# A minibinder for 3-isopropylmalate dehydrogenase

The target is 3-isopropylmalate dehydrogenase, an enzyme of leucine biosynthesis. Its site is a largely helical surface beside a loop, with exposed nonpolar side chains among polar and charged ones.

Target sequence: MKIAVLPGDGIGPEIISQAVKVLEALKSEGAKIEMETAPIGGAGYDAAGDPLPEATLKLAREADAVLLGAVGGPQYDTLDRPLRPERGLLRIRKELNLFANLRPALLYPELASASSLKPEVVSGLDLMIVRELTGDVYFGQPRGIETRNGERVGFNTMLYSESEVRRVAHVAFGIAMKRGKKLCSVEKANVLECSELWKEIMIEVAKDYPEVELSHMYVDNAAMQLIRAPKQFDTIVTGNIFGDILSDAASMLSGSIGMLPSASLDEHNKGMYEPIHGSAPDIAGKNLANPLATILSVAMMYRYTFADLATADRIENAVKQVIAKGYRTGDIWTEGTQKVSCSEMGDAVVVAL

Starting binder: GRAAVYSMIMKLYYKLLAKMEALIKSNASAEDKEARKERISEIIDELFEPWEKFYNNDDLSEEELEEIYEFLEKLEEKYF

The predicted pose of the binder on its target:
């Protein structure tokens, strides 16, 4: 298994170093892991004048999976837009055709007090939102602002082909098979013909996954249900703009973005795995960042790209044990718990493997 | 009508998300955060009732829609 390790900027190198400790521990036990590091974002610009250097892209294409830290820093804000660190991230997703974005919303019982919601609503929450990333109103044609009969008219096109829906459906059903075997397809088929097609394709694909319970929900109700009773959901699949909206709602459930991993997958389950949080330049280099989202991104990599559920469970359980023992970086610390540094948290996870 | 009620519900929903985000990002005391979490819980409970009535019933009369809208205005005044 070859992993492209892209630390990026800010706290990216620090948090990636902790995830690498976990991978090195597995390698020392006989796991066949090859890691190669390359710059991206501001680091790519510094090294090669490009936020996605050609050598980095080549590595990412050749690897079985990509592990990304974070991109961005205030020193790059004056760069021309194509050279900004975030453009490297957008380009690599496009170049690898990563059309399925996986955003878990999960909360550890010990951290439920950090949520914006009461513990009884969110304790034990473990849901996955699969968002389509390449289509919909964000990319559909035609689009524009025109003058029609002396009046300005703005328009965008919500567009999905059946092949686009089918490919994200297979990813979502595959994820549900590795979780609680429940998939909720979110759309707006009472109004939108594009959503009618989406729903029809989900029903067709469901025939290949008879163990998965498929349900359907309109996006506006899904948004309300996520904040009222989020534990009813196991896996959600939805289009680009609807997923954008639902991800905002889901992010409010956790309260601790330092705990949340993410992934973007292609049709072969090759993925780029990264924490949800950004580069946090204000604490970069201080050994303060929470590495657990990045470590949990490695668990996702094993679960979804490598299909090694036992190793994914080991990493997730090690994180659970560290939290249960009371270890906390500053972002999740509360009175009565033990405050640890970024590197100490990484060490604790390795010990708990 | 129906469009006005829907718009108001969605407006309050996004204001609620903003309160949730502000709470998460706040450096306020544990006591203050618990009080704000209780207020968020109250808003959710009060918003869900008119949402459920609206969402599950396409046949609401203009009088019923006006009652829901007036309820939502009071909810906005009370919490927002």
């Amino acid at each position: 298994m070859k992993i492209a390790v892209l630390p990026g900027d800010g706290i990216g190198p620090e948090i990636i170093s902790q995830a690498v400790k976990v991978l090195e521990a597995l390698k020392s036990e006989g796991a066949k892991i090859e890691m190669e590091t390359a710059p991206i974002g501001g680091a790519g610009y510094d090294a090669a004048g490009d936020p996605l250097p050609e050598a980095t892209l080549k590595l990412a294409r050749e690897a079985d999976a990509v592990l990304l830290g974070a991109v961005g820093g205030p020193q790059y804000d004056t760069l021309d837009r194509p050279l900004r660190p975030e453009r490297g991230l957008l380009r690599i997703r496009k170049e690898l055709n990563l059309f399925a974005n996986l955003r878990p919303a999960l909360l550890y019982p010990e951290l439920a007090s950090a949520s914006s919601l009461k513990p009884e609503v969110v304790s034990g929450l473990d849901l996955m939102i699969v968002r389509e990333l390449t289509g919909d109103v964000y990319f559909g044609q035609p689009r524009g602002i025109e003058t029609r009969n002396g009046e300005r008219v703005g328009f965008n096109t919500m567009l999905y082909s059946e092949s686009e829906v089918r490919r994200v459906a297979h990813v979502a059903f595959g994820i549900a098979m590795k979780r609680g075997k429940k998939l909720c397809s979110v759309e707006k088929a009472n109004v939108l013909e594009c959503s009618e097609l989406w729903k029809e394709i989900m029903i067709e694909v469901a025939k290949d996954y008879p163990e998965v319970e498929l349900s359907h929900m309109y996006v506006d109700n899904a948004a309300m249900q996520l904040i009222r009773a989020p534990k009813q959901f196991d896996t959600i699949v939805t289009g680009n703009i609807f997923g954008d909206i639902l991800s905002d709602a889901a992010s409010m459930l956790s309260g601790s973005i330092g705990m949340l991993p993410s992934a973007s997958l292609d049709e072969h389950n090759k993925g780029m795995y990264e924490p949800i949080h950004g580069s946090a330049p204000d604490i970069a280099g201080k050994n303060l960042a929470n590495p657990l989202a990045t470590i949990l991104s490695v668990a996702m990599m094993y679960r979804y790209t490598f299909a090694d559920l036992a190793t994914a469970d080991r990493i997730e359980n090690a994180v659970k044990q560290v939290i249960a023992k009371g270890y906390r970086t500053g972002d999740i610390w509360t009175e009565g718990t033990q405050k640890v540094s970024c590197s100490e948290m990484g060490d604790a996870v390795v010990v708990a493997l | 009508g129906r469009a006005a009620v829907y718009s108001m519900i969605m407006k309050l929903y996004y204001k609620l998300l903003a309160k949730m985000e502000a709470l998460i990002k706040s450096n306020a005391s544990a006591e203050d955060k618990e009080a704000r979490k209780e207020r968020i819980s109250e808003i959710i409970d009060e918003l869900f009732e008119p949402w459920e009535k609206f969402y599950n019933n396409d046949d609401l009369s203009e009088e019923e829609l006006e009652e829901i809208y007036e309820f939502l205005e009071k909810l906005e005044e009370k919490y927002f």

The 80-residue binder meets the site with two helices. All mutations are in the binder, and every residue numbered above 100 belongs to the target. The structures and binding outcomes are all predictions, with no experimental measurements behind them.

## Design 1: L16P, L17A, E21Q

In the starting binder's first helix, Leu16 rests against Ile227, Glu21 lies on Met252, and Leu17 grazes both of these and Ala249. After L16P, L17A and E21Q, the binder is predicted to show a large loss in affinity.

No reliable binding pose emerges. Proline probably disrupts the helix, though its effect is not isolated.

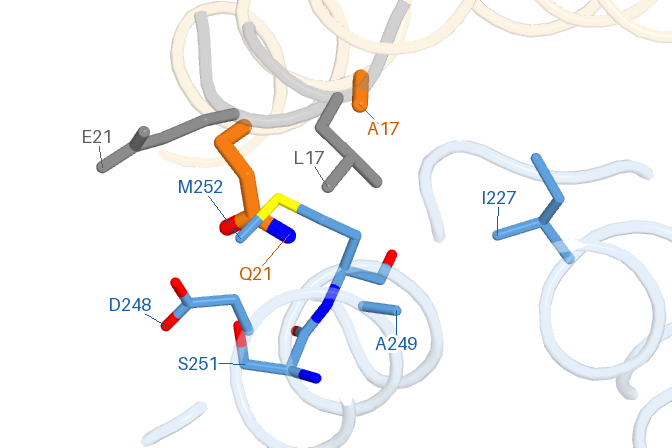
E21Q and L17A, laid onto the starting pose near target Ile227, Ala249 and Met252, with old side chains gray, new ones orange and target residues blue. Only one of the repeated predictions is pictured each time, with dashes for its possible hydrogen bonds; the text goes by what most predictions agree on, which may be fewer bonds.

## Design 2: I40A, F48L, Y55L

In the second helix, Ile40 brushes Ser116 and Leu117, Phe48 meets Arg228, and Tyr55 covers Tyr218 and Asn221. Introducing I40A, F48L and Y55L sharply decreases predicted affinity.

Leu48 keeps Arg228, Leu55 shifts to Asp220 and Asn221, and Ala40 makes no lasting contact. Hydrogen bonds from Tyr6 to Asp220 and Trp51 to Asn221 disappear, suggesting that the smaller side chains loosen this end of the interface.

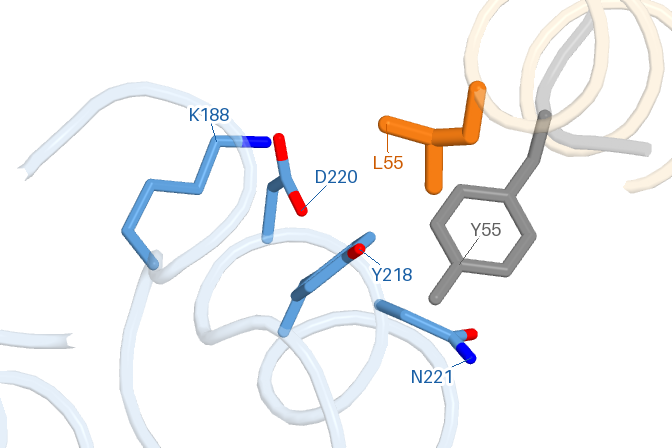
Y55L beside target Tyr218, Asp220 and Asn221.

## Design 3: L17M, E21K, Y55W

Leu17 and Glu21 lie by Met252, and Tyr55 by Tyr218 and Asn221. For binding, L17M, E21K and Y55W together are predicted to be detrimental.

Yet Met17 packs against Ala249 and Met252, Lys21 forms a salt bridge with Asp248, and Trp55 adds Asp220. These contacts do not explain the loss.

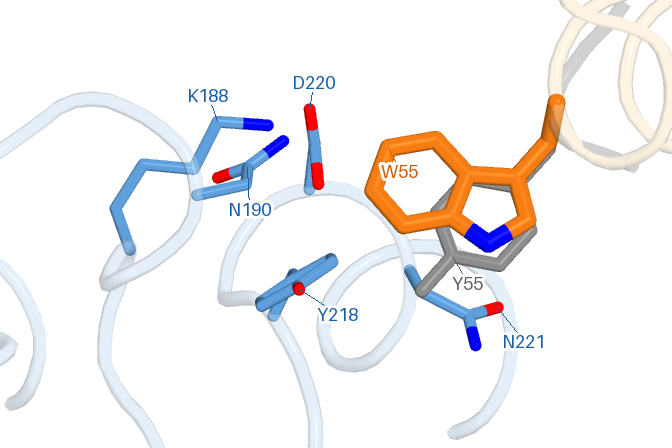
Y55W among target Lys188, Tyr218, Asp220 and Asn221.

## Design 4: L23H, S41D, I44V

Leu23 and Ser41 touch the target loop at Ser116 and Lys118 respectively, while Ile44 meets Arg228. The L23H, S41D and I44V changes decrease computed affinity.

His23 hydrogen-bonds to the Ser115 backbone, Asp41 pairs with Lys118, and Val44 keeps Arg228. However, Lys37 loses its backbone hydrogen bonds to Ser113 and Ser115, and Ile24 leaves Ser116, which may outweigh the gains.

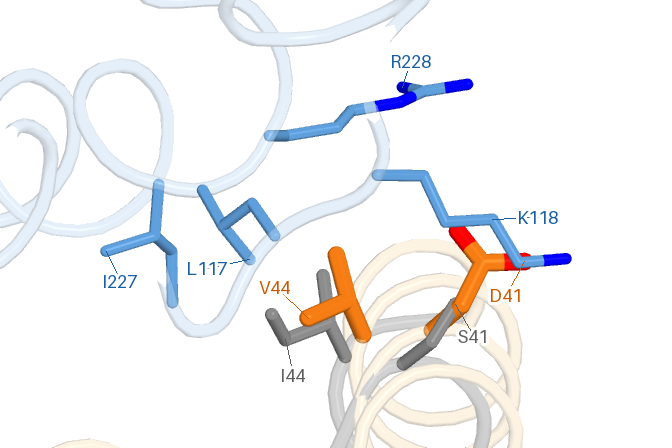
I44V and S41D with target Lys118, Ile227 and Arg228.

## Design 5: Y13K, L23M, F48I

Tyr13, in the first helix, lies across Ala223, Met224 and Ile227 and hydrogen-bonds to the Ala223 backbone. Leu23 touches Ser116, and Phe48 touches Arg228. Upon Y13K, L23M and F48I, the complex is expected to form far less readily.

The binder cannot be placed with confidence. A charge on the nonpolar patch is one plausible cause.

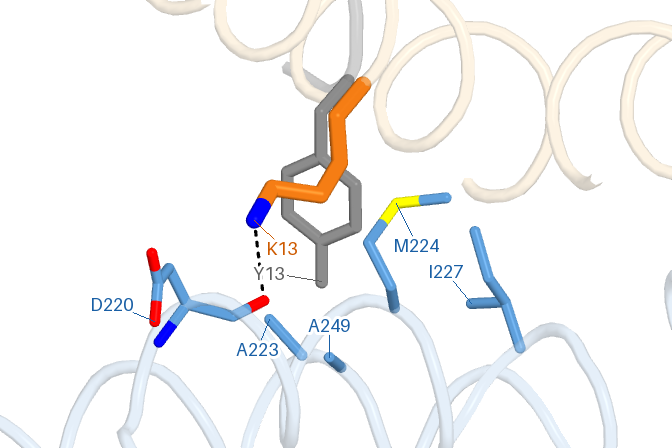
Y13K near target Ala223, Met224 and Ile227.

## Design 6: Y13V

This mutation alone replaces the ring over Ala223, Met224 and Ile227. After Y13V, the binder shows a large predicted loss in affinity relative to the start, still the best design so far.

Val13 only grazes Ala223, Tyr6 loses its hydrogen bond to Asp220, and Met20 leaves Ile227. Tyrosine's reach and hydroxyl appear to anchor the surrounding interface.

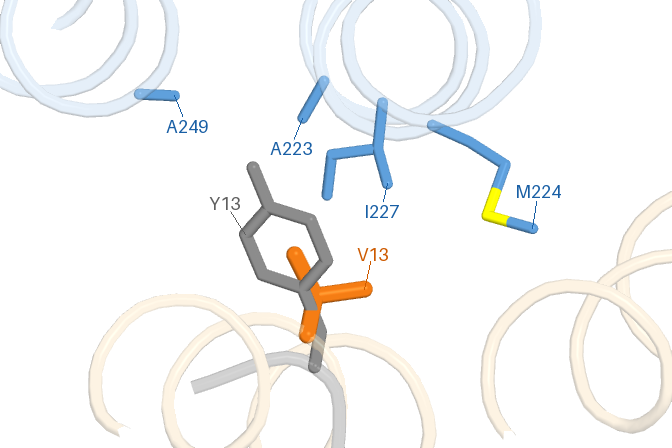
Y13V facing target Ala223, Met224 and Ile227.

## Design 7: E21R, K33R, R36Q

Glu21 lies on Met252, while Lys33 and Arg36 of the second helix have no stable target partner. Introducing E21R, K33R and R36Q increases predicted affinity, and all three are carried forward.

Arg21 keeps Met252 and forms a salt bridge with Asp248, Arg33 hydrogen-bonds to the Ala114 backbone, and Gln36 stays unengaged. Reversing the charge near Asp248 plausibly helps, but Lys21 makes that bridge in the unsuccessful design 3, so it guarantees nothing.

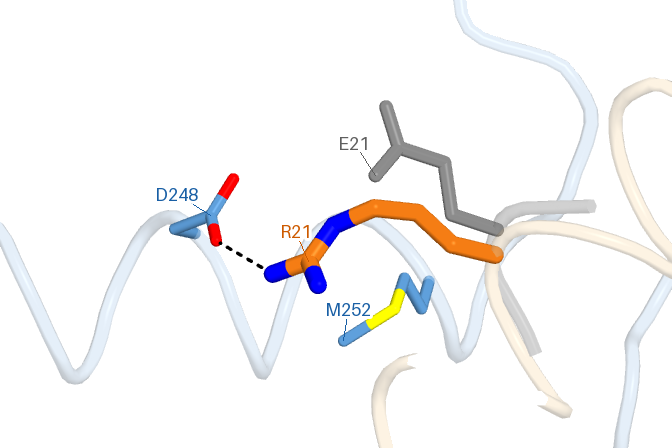
E21R with target Asp248 and Met252.

## Design 8: L16V

Leu16 rests against Ile227. For binding, L16V is predicted to be beneficial, and it joins the best design so far.

Val16 only skims Ile227, but Ile44 now reaches that residue and Lys37 gains Lys118. The shorter side chain may let the second helix settle closer.

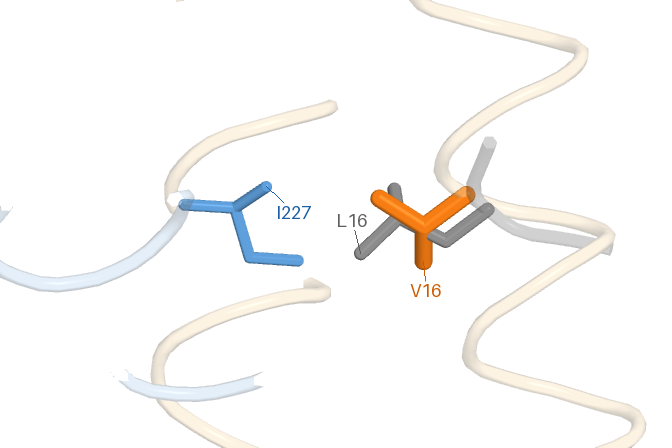
L16V beside target Ile227.

## Design 9: E38Y, I44D, F48Y

Glu38 forms a salt bridge with Lys118, Ile44 contacts Ile227 and Arg228, and Phe48 now spans Met224, Gln225 and Arg228. The E38Y, I44D and F48Y changes greatly decrease modelled affinity.

Tyr38 hydrogen-bonds to Glu120 and Tyr48 to Gln225, but the salt bridge is gone and Asp44 touches only Ile227. Pressing a carboxylate against that nonpolar residue is probably costly.

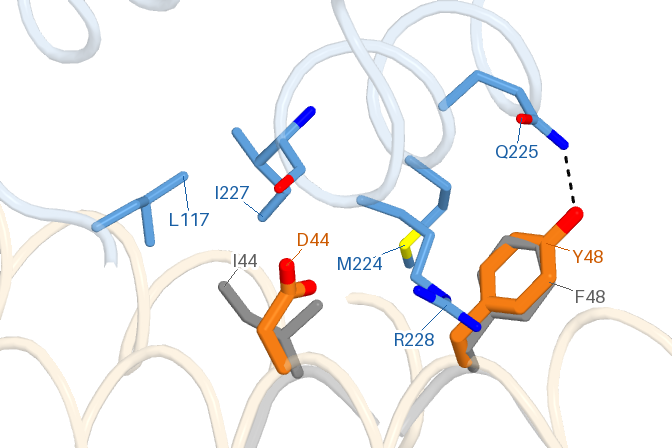
F48Y and I44D near target Met224, Gln225, Ile227 and Arg228.

## Design 10: S7D, M10F, P50A

Ser7 and Met10 in the first helix and Pro50 in the second make no consistent target contact. Upon S7D, M10F and P50A, the complex is predicted to form more readily, and all three are kept.

Phe10 packs against Asp220 and Met224, while Asp7 and Ala50 remain unengaged and Lys37 leaves Lys118. The ring may extend the interface and alanine may steady its helix, but their contributions cannot be separated.

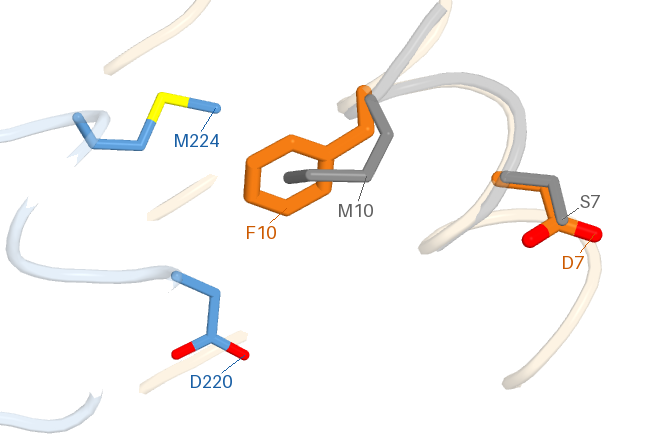
M10F and S7D with target Asp220 and Met224.

## Design 11: I9T, Y13K, I24T

Ile9 grazes Met224, Tyr13 covers its nonpolar patch, and Ile24 touches Ser116, Met252 and Gly255. After I9T, Y13K and I24T, the binder is expected to show a large loss in affinity.

Thr9 packs against Met224, but Lys13 lacks both the hydrogen bond and the Ile227 contact, and Thr24 merely brushes Ser116. The loss fits a need for tyrosine at 13, although Thr24 may contribute.

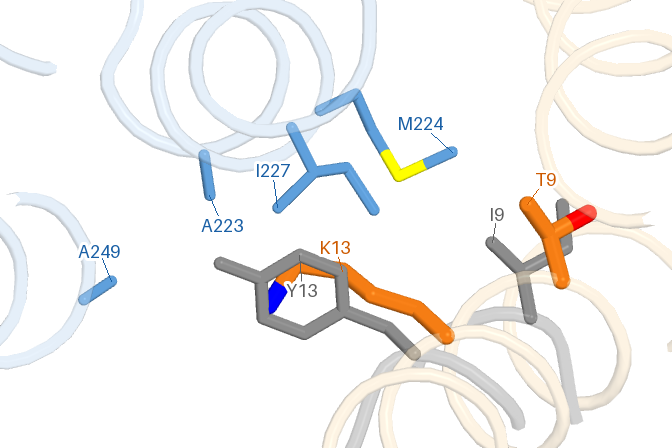
Y13K and I9T beside target Ala223, Met224 and Ile227.

## Design 12: L17F

In the best design so far, Leu17 rests on Met252. Introducing L17F decreases predicted affinity.

Phe17 touches Ala249 as well as Met252, as Met17 does in design 3. Contacts alone do not explain the result, though the ring may crowd this space.

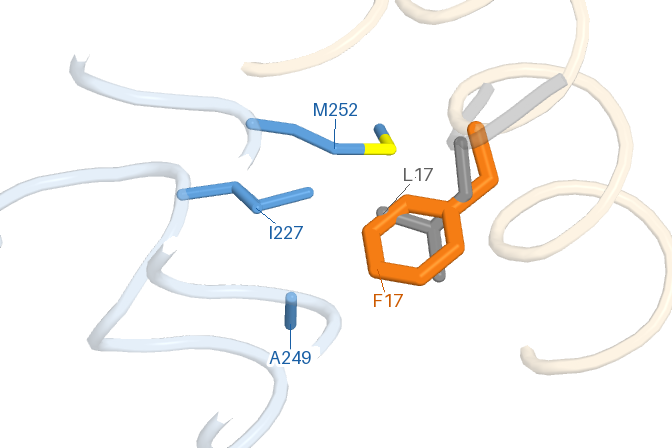
L17F among target Ile227, Ala249 and Met252.

## Design 13: K37E

Lys37 now hydrogen-bonds to the backbone of Ala112 and Ser113 and lies against Leu117. For binding, K37E is computed to be detrimental.

Only the Leu117 contact survives, probably because glutamate cannot donate hydrogen bonds to backbone carbonyls.

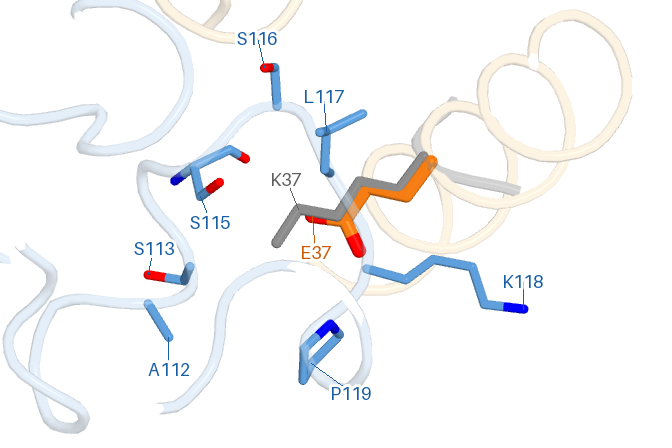
K37E near target Ala112, Ser113 and Leu117.

## Design 14: Y14E

Tyr14, in the first helix, lightly touches Ile245. The Y14E change leaves predicted affinity about the same and is not kept.

Glu14 has no lasting target contact, suggesting that the original one matters little.

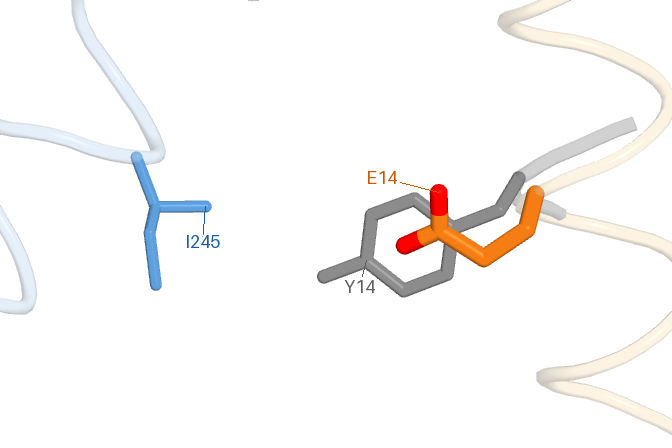
Y14E beside target Ile245.

## Design 15: V16S, L23H, E38Y

Val16 skims Ile227, Leu23 touches Ser116, and Glu38 pairs with Lys118. Upon V16S, L23H and E38Y, the complex is expected to form about as readily, and the mutations are not carried forward.

His23 and the Met20 backbone gain hydrogen bonds to Ser116. Meanwhile, Ser16 and Met20 lose Ile227, Tyr13 loses its hydrogen bond, and Tyr38 touches Lys118 without a salt bridge. Gains and losses may cancel.

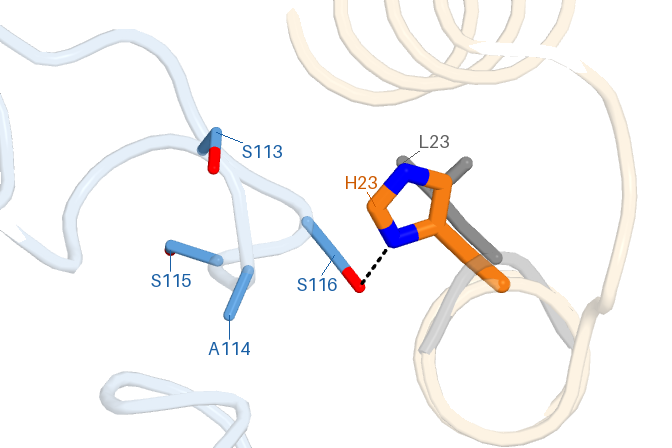
L23H alongside target Ser113, Ala114, Ser115 and Ser116.

## The resulting binder

The best overall is design 10, which carries S7D, M10F, L16V, E21R, K33R, R36Q and P50A. It is predicted to bind far better than the start, with a confidently modelled interface.

Final sequence: GRAAVYDMIFKLYYKVLAKMRALIKSNASAEDREAQKERISEIIDELFEAWEKFYNNDDLSEEELEEIYEFLEKLEEKYF

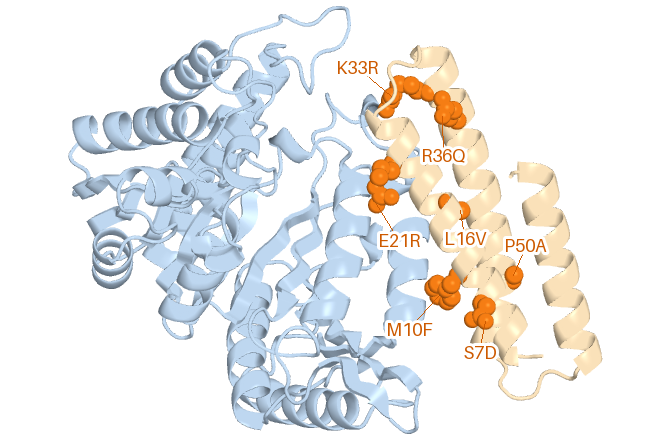
The final complex, with the target pale blue, the binder pale orange and side chains that differ from the start as orange spheres.

## What this target wants

The predictions favor aromatic and nonpolar coverage of the target from Tyr218 to Arg228. Binder Tyr13 has the clearest support, with Tyr6, Phe10, Ile44, Phe48, Trp51 and Tyr55 filling out that surface. Met20 and Ile24 span Met252 and the target loop. Moderate size is preferred nearby: valine over leucine at 16, and leucine over phenylalanine at 17.

Around this core, the predictions favor a hydrogen-bond donor such as Lys37 for the backbone near Ser113. The best design also pairs Arg21 with Asp248, Glu38 with Lys118 and Asp45 with Arg228, though none of these bridges is tested alone.

The predictions argue against valine at 13 and glutamate at 37. Combined mutations also cast doubt on lysine at 13, proline at 16, aspartate at 44, and aliphatic replacements at 48 and 55. Extra contacts alone do not ensure better predicted binding.